Nanobody binder for a bacterial AF1514 family protein

The starting design was a 123-residue nanobody (VHH) that sat across a helix and an exposed strand of its target, a bacterial protein of the AF1514 family. The target sequence used here may be just one domain of that protein. All structures and binding outcomes below came from computer prediction, and none was tested at the bench.

Target sequence: MQNILVSITGTELDFDSARGMAFSLAEKGNKDTSLVAWHDGIKQKHSPCCVRCELGGRPGWEVYGENHQGRLMIIFNDRQYVFIHT

Starting design: QVQLQESGGGLVQAGGSLRLSCTASGRTSSIRAMGWFRQAPGKDREFVAAINWSSGGSDNAGSVKGRFTISRDNAKNTVYLQMNSLKPEDTAVYYCAALVLVDEERNRVEAYWGQGTQVTVSS

The two are predicted to dock like this:
């Protein structure tokens, strides 16, 4: 799974903005890209909601995404928002 | 390293149309995506639409789906926002953004912003 690190300054970044930008980045290399996991570091929420908090020292949502065909992990502002795409 | 210049804003009546343009200059070969955000008075800047620079794949915010279309012309380093069926709630300053690869080894991307263009929709 490849990482993309995105730094956004000059505006208050919200979840929907980050999600839209992540989708645009993810379409390179897979036009049928799907969002399989995400983390909202501001509201402390994630999807899937039913995964364990940690697996082997890693967040459960991250391990889930990796094991469900996650290709790209797109990380905004030092994990303020994270999106895992196929 | 990348400069963005918006144009095409103005005053328009509800139901009308406008087309915004944003031209990138500088180190444009590293652009990975471009898009539009808007900021209404007293609100935070919100996502409107984005387009993948190489594929042309696009995504729109739900509030503008079916009314706004984003497109690009790679040869002119220009992204467009076609705004149809405009409503008073679309009144905002519209900002162009570019996601630019700044560190290939670490796969790091930074956002660059334009100065904004005012769109006013009267009822």
């Amino acid at each position: 799974m490849q990482n993309i690190l995105v730094s956004i300054t000059g505006t208050e970044l919200d979840f929907d903005s980050a999600r839209g930008m992540a989708f645009s980045l993810a379409e390179k290399g897979n036009k049928d890209t799907s969002l399989v996991a995400w983390h909202d570091g501001i509201k402390q929420k994630h999807s899937p909601c039913c995964v364990r908090c940690e697996l082997g020292g890693r967040p459960g949502w991250e391990v889930y995404g990796e094991n469900h065909q996650g290709r790209l992990m797109i990380i905004f502002n030092d994990r303020q928002y994270v999106f895992i795409h196929t | 390293q990348v400069q963005l210049q918006e144009s095409g804003g103005g005053l328009v009546q509800a139901g009308g149309s406008l087309r915004l343009s944003c031209t990138a200059s500088g180190r444009t070969s590293s652009i990975r995506a471009m898009g539009w955000f808007r900021q209404a008075p007293g609100k935070d800047r919100e996502f409107v639409a984005a387009i993948n620079w190489s594929s042309g794949g696009s995504d729109n915010a739900g509030s503008v789906k079916g009314r706004f279309t984003i497109s690009r012309d790679n040869a002119k380093n220009t992204v467009y926002l076609q705004m149809n069926s405009l409503k008073p709630e679309d009144t905002a300053v519209y900002y162009c953004a570019a996601l630019v690869l700044v560190d290939e080894e670490r796969n790091r991307v930074e956002a660059y912003w334009g100065q904004g263009t005012q769109v006013t929709v009267s009822s």

Residues are numbered sequentially along each chain, without an antibody numbering scheme. The binder's CDR3 ran alongside the target strand, with N107, V109 and A111 making backbone hydrogen bonds to target L5 and S7, while binder L99 rested against target M21 and L25. From the framework, F37 and F47 covered the helix around target S17, G20 and M21, and R45 and W113 met the loop at target T9 and T11. In CDR2, N52 hydrogen-bonded to the backbone of target S24 and D59 lay against target F23. In CDR1, R32 sat near the similarly charged K28 of the target. A script chose the swaps, applying each step to the best design so far.

Step 1 swapped G to A at position 57, in CDR2, and the prediction was essentially unchanged. Glycine only grazed target E27 on the helix, and alanine did the same. The added methyl group seemed to be tolerated without finding a new partner. The starting design was kept.

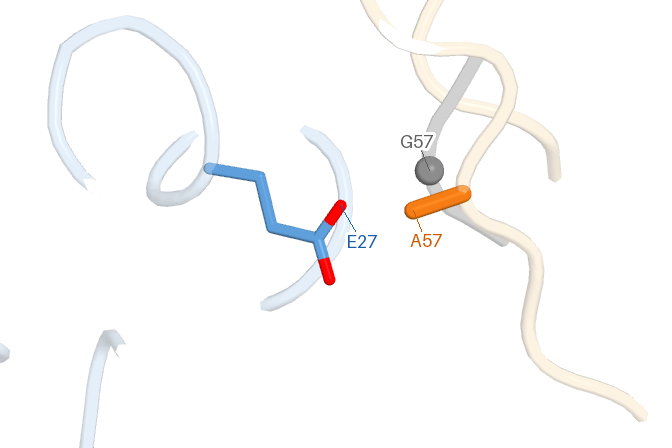
G to A at binder position 57 beside target E27, with the old side chain in gray, the new one in orange and target residues in blue. Here and below, any dashes link polar atoms that lie close in one sampled model; the text goes by what most predictions agree on, which may be fewer bonds.

Step 2 changed N to H at position 107, in CDR3, and the variant was predicted to bind worse. Asparagine had hydrogen-bonded to the backbone of target N3 and rested against I4. Histidine kept the main-chain bond to target L5 but traded the other two contacts for a hydrogen bond and packing with Q2. The small amide probably fitted this end of the strand better than a ring did, and N107 stayed.

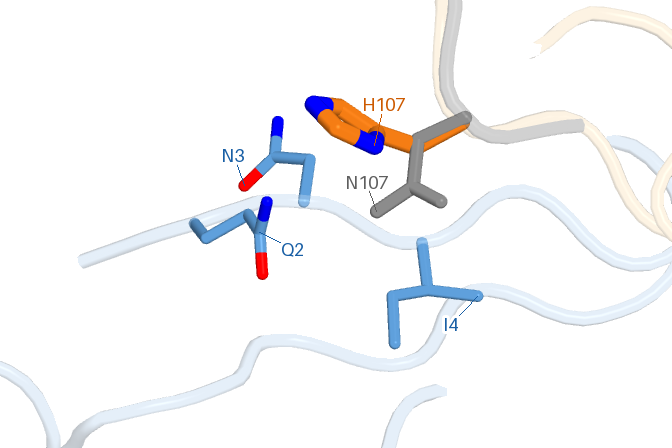
N to H at binder position 107, with target Q2, N3 and I4.

Step 3, R to L at position 108 in CDR3, outperformed the starting design in silico. Both side chains lay against target L5, so the partner was the same and the chemistry differed. Leucine plausibly gave that hydrophobic residue a compact, nonpolar neighbor in place of a long, flexible, charged one. This variant became the best design so far.

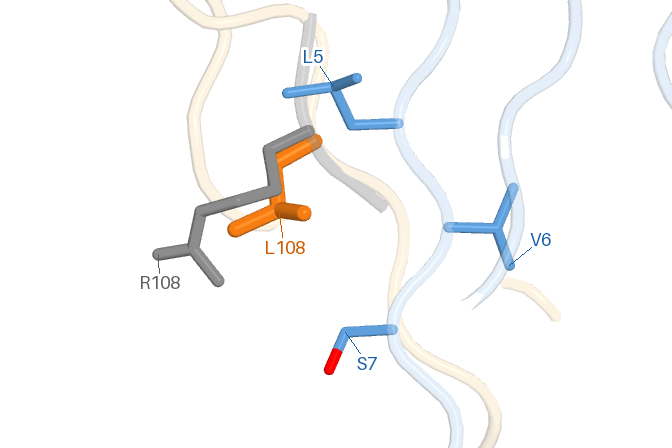
R to L at binder position 108, with target L5, V6 and S7.

Step 4 replaced L with R at position 99, in CDR3, and came out far behind in the prediction. Leucine had nestled against M21 and L25 on the target helix. With arginine the binder could not be placed reliably on the target, so there were no new contacts to read. A likely reason is that this hydrophobic patch offered neither room nor a counter-charge for arginine. L99 was retained.

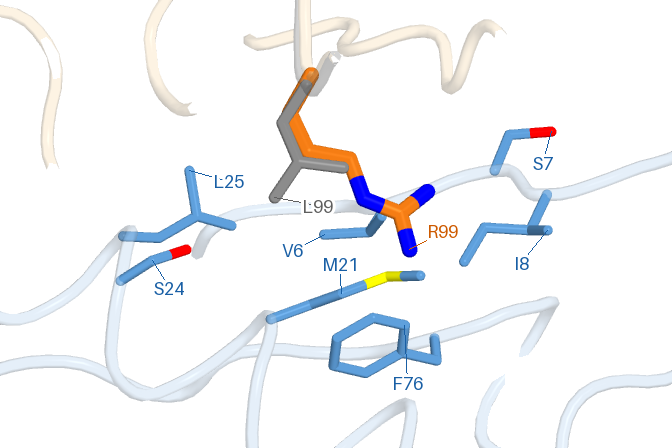
L to R at binder position 99, laid onto the earlier design's pose, with nearby target residues including M21, S24 and L25.

Step 5 combined S to D at position 55 in CDR2 with L to I at position 108 and E to L at position 110 in CDR3. The result was a much poorer predicted binder. Serine 55 had brushed target E27, and aspartate brushed both E27 and K31, bringing a negative charge near one acidic and one basic residue. Isoleucine 108 still met target L5, and leucine 110 settled against target S7, which glutamate had hardly reached. This step alone could not show which swap did the damage, and all three were dropped.

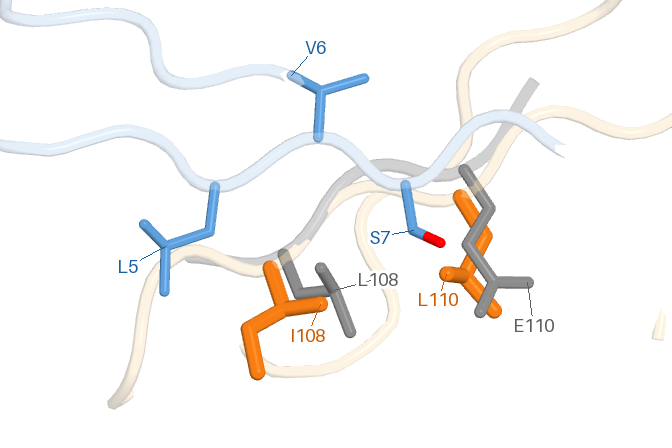
L to I at binder position 108 and E to L at position 110, with target L5, V6 and S7.

Step 6 tried G to A at position 57 again, now alongside L108, and this time it was superior by the score. Residue 57 still made only glancing contact with target E27. Elsewhere, binder A33 came to rest on target S24, and binder R32 was no longer close to target K28. Alanine is less flexible than glycine and may have steadied CDR2, although the contacts did not explain why the same swap had been neutral before. The design with A57 and L108 became the best design so far.

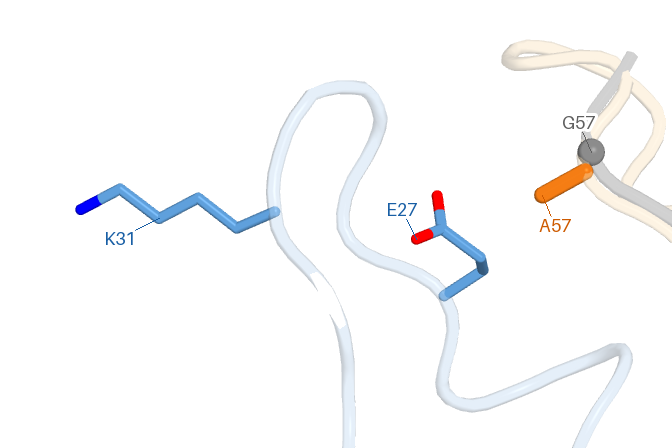
G to A at binder position 57, with target E27 and K31.

In step 7, V to M at position 109 in CDR3 was predicted to bind much worse. Valine had sat against target V6 while its backbone paired with L5 and S7. Methionine kept all of this and also reached target I4 and L25, but binder A33 lost target S24 and binder R32 returned to the vicinity of target K28. Valine's short, branched side chain suits a strand, and the longer one may have crowded the space between the target's strand and helix. V109 stayed.

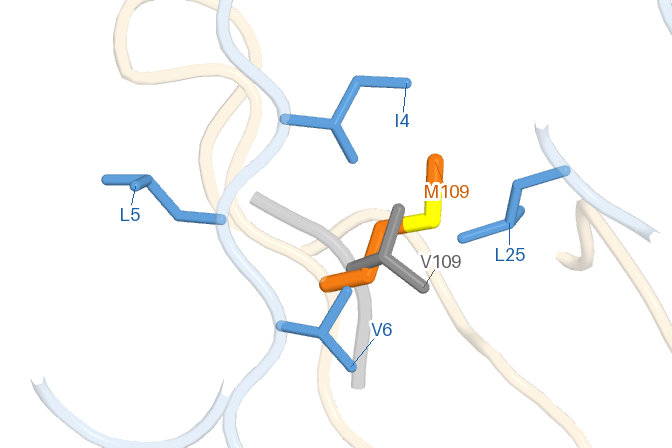
V to M at binder position 109, with target I4, L5, V6 and L25.

Step 8 lengthened N to Q at position 52, in CDR2, leaving the variant about level in silico. The hydrogen bond moved from the backbone of target S24 to that of F23, and glutamine also leaned on F23 and E27. Binder F47 gained contact with target D16 and S17, while binder R32 again approached target K28. The particular bond made by asparagine therefore looked replaceable, but the swap offered no advantage and was not kept.

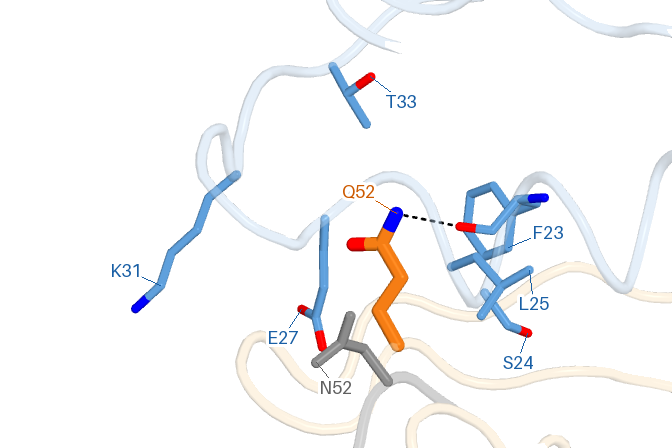
N to Q at binder position 52, with nearby target residues including F23, S24 and E27.

Step 9 swapped S to Q at position 55, in CDR2, and was inferior by the score. In the best design so far, serine fitted against target G29, just beyond the helix. Glutamine only skimmed target E27, K28, G29 and K31. Binder F47 and W113 gained contacts with target S17 and T9, respectively, but binder A33 left target S24 and the R32 and K28 charges drew together. A small side chain probably allowed this loop a closer fit, and S55 was retained.

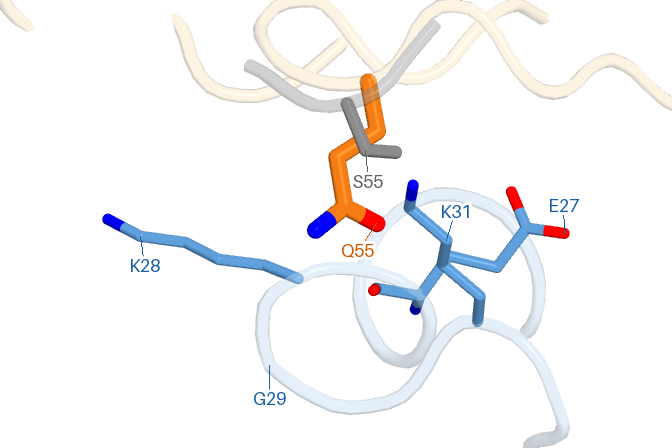
S to Q at binder position 55, with target E27, K28, G29 and K31.

With R to T at position 106 in CDR3, step 10 underperformed by a wide margin in silico. Neither residue made more than slight contact with target L5. Binder F47 picked up target S17 and binder R32 neared target K28, but both shifts had also accompanied the neutral step 8. The contacts did not account for so large a loss, and the swap was discarded.

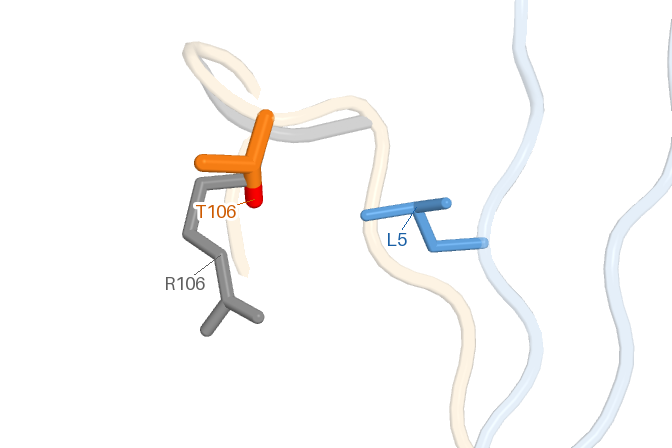
R to T at binder position 106, with target L5.

Step 11 changed N to F at position 107 and gave a far poorer predicted binder. Like histidine, phenylalanine kept the main-chain bond to target L5 and turned to Q2, giving up N3 and I4. Its side chain could not form hydrogen bonds, and binder R32 also moved near target K28. The two ring substitutions together suggested that this position favored a small polar group able to reach the target backbone. N107 stayed.

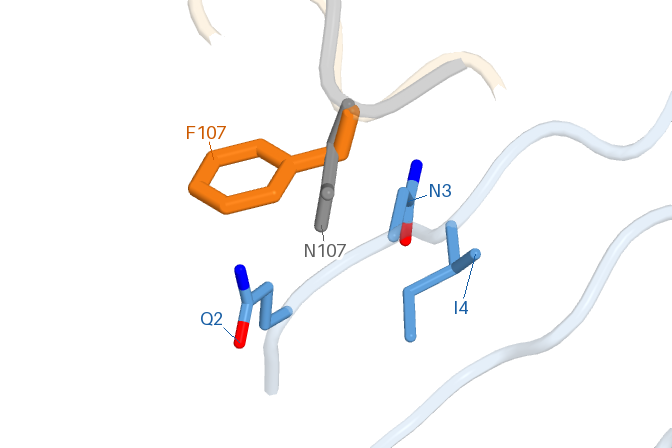
N to F at binder position 107, with target Q2, N3 and I4.

Step 12 made the swap of L to I at position 108 by itself, and it fell far behind in the prediction. Both isomers contacted target L5, and the only other change was binder R32 nearing target K28. Isoleucine branches closer to the backbone, so shape may have mattered as well as hydrophobicity, though the contacts did not reveal how. This swap could have been enough to explain the loss in step 5. L108 was kept.

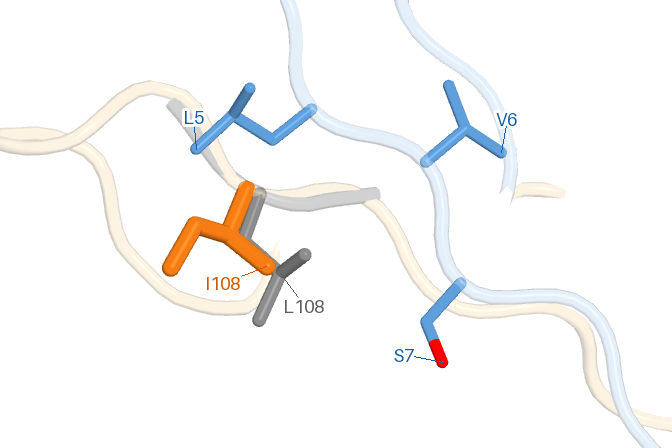
L to I at binder position 108, with target L5, V6 and S7.

Step 13, V to H at position 109, was greatly inferior by the score. Histidine preserved the backbone pairing with target L5 and S7 and the contact with V6, and it added a hydrogen bond to the L5 backbone. That bond apparently did not compensate for putting a polar ring in a nonpolar spot. Both replacements tried here were larger than valine, which pointed to limited space, and V109 remained.

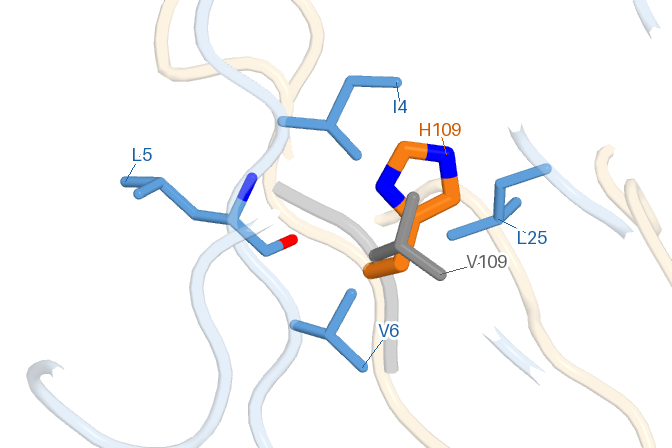
V to H at binder position 109, with target I4, L5, V6 and L25.

Step 14 joined I to V at position 51 in CDR2 with N to D at position 107 and L to F at position 108. Together they were predicted to bind far worse. Residue 51 stayed at the fringe of target S24. Aspartate 107 held on to target I4 and L5 but hydrogen-bonded to Q2 instead of the N3 backbone, and phenylalanine 108 spread over target L5 and S7. Binder F47 and W113 gained hydrogen bonds to the target, while binder A33 lost target S24. The missing N3 bond echoed the other swaps at position 107, but no single swap could be blamed, and none was kept.

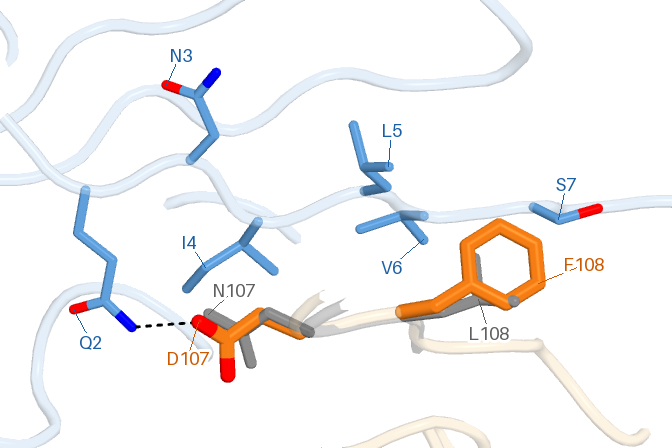
N to D at binder position 107 and L to F at position 108, with the target strand from Q2 to S7.

In step 15, S to D at position 29 in CDR1 made no appreciable difference to the prediction. Neither residue had a consistent contact with the target, and the only gain elsewhere was binder F47 meeting target S17. The new charge was presumably too far from the interface to matter. The best design so far was unchanged.

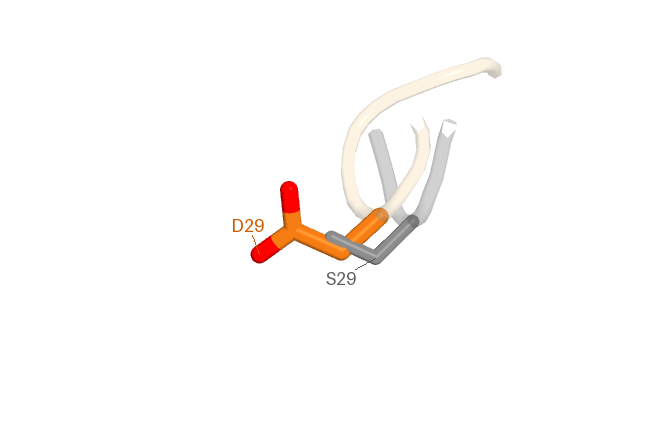
S to D at binder position 29, with no target residue close enough to be drawn.

Step 16 enlarged A to L at position 33, in CDR1, and underperformed in silico. Alanine had touched only target S24, whereas leucine reached M21, S24 and L25. Binder L99 gained target V6, binder F47 gained target S17, and binder R32 came near target K28. Leucine may have been too bulky for a stretch of helix already partly covered by binder L99. The swap was not carried forward.

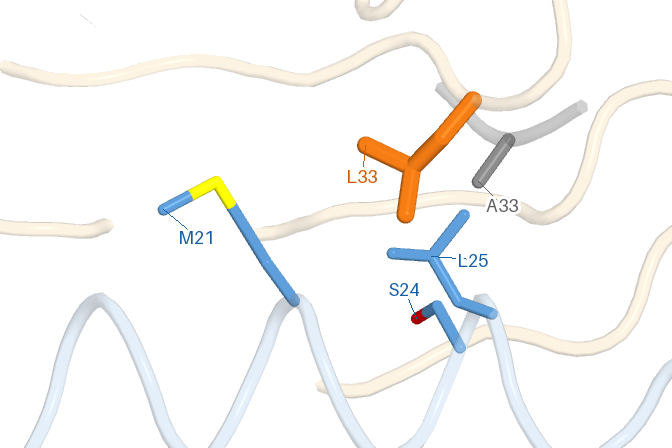
A to L at binder position 33, with target M21, S24 and L25.

Step 17 brought together A to S at position 33, N to G at position 52 and R to L at position 106, and it came out far ahead in the prediction. Serine 33 kept alanine's contact with target S24 and added a hydrogen bond to it. Glycine 52 gave up the bond to the S24 backbone and only grazed target S24 and E27. Leucine 106, like arginine, scarcely reached target L5. Binder S54 gained a backbone hydrogen bond to target E27 and contact with K28, and binder F47 met target S17. Removing the side chain at 52 may have let CDR2 settle closer to the helix, but none of these swaps was tested alone, so the credit belonged to the set. All three were kept.

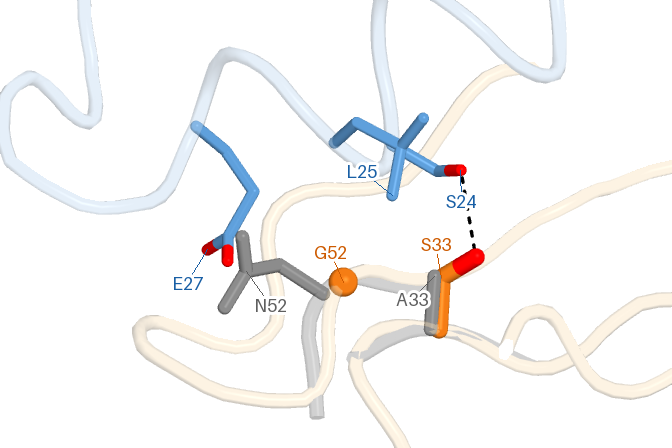
N to G at binder position 52 and A to S at position 33, with target S24, L25 and E27.

The step 17 design was the best overall and a far better predicted binder than the start, with a confidently modelled interface. It differed from the starting design at S33, G52, A57, L106 and L108.

Final design: QVQLQESGGGLVQAGGSLRLSCTASGRTSSIRSMGWFRQAPGKDREFVAAIGWSSGASDNAGSVKGRFTISRDNAKNTVYLQMNSLKPEDTAVYYCAALVLVDEELNLVEAYWGQGTQVTVSS

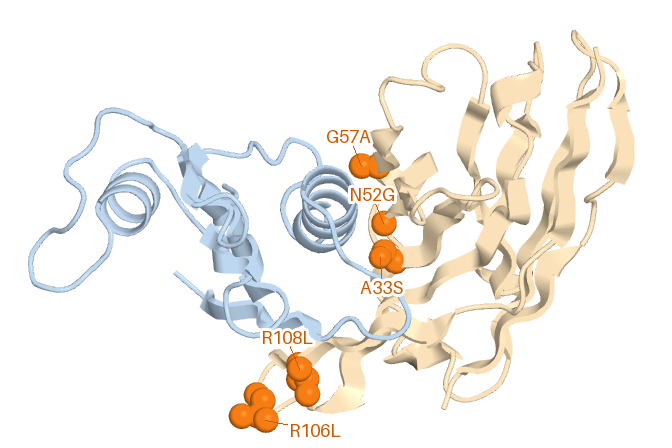
The whole final complex, with the target in pale blue, the binder in pale orange and the side chains that differ from the start as orange spheres.

Along the target strand from N3 to S7, the predictions favored a CDR3 that paired backbone to backbone through positions 107, 109 and 111. They preferred asparagine at 107 to reach the backbone of target N3, leucine at 108 against target L5, and valine at 109 against target V6. The hydrophobic patch at target M21 and L25 favored leucine over arginine at binder position 99. Framework residues F37, R45, F47 and W113 continued to cover the early helix and the loop before it, though they were never varied.

Around target S24 and E27, the predictions favored small binder side chains, with S33, G52, S55 and A57 in the final design. There, binder S54, S55 and G56 hydrogen-bonded to target E27, and binder D59 formed a salt bridge with target R19. Binder R32 still lay near target K28, so that like-charge pair was compatible with a good prediction. The swaps to avoid were rings at 107, isoleucine at 108, larger residues at 109, arginine at 99, threonine at 106, leucine at 33 and glutamine at 55. Bigger side chains often touched more of this target without improving predicted binding, and a close fit appeared to matter more.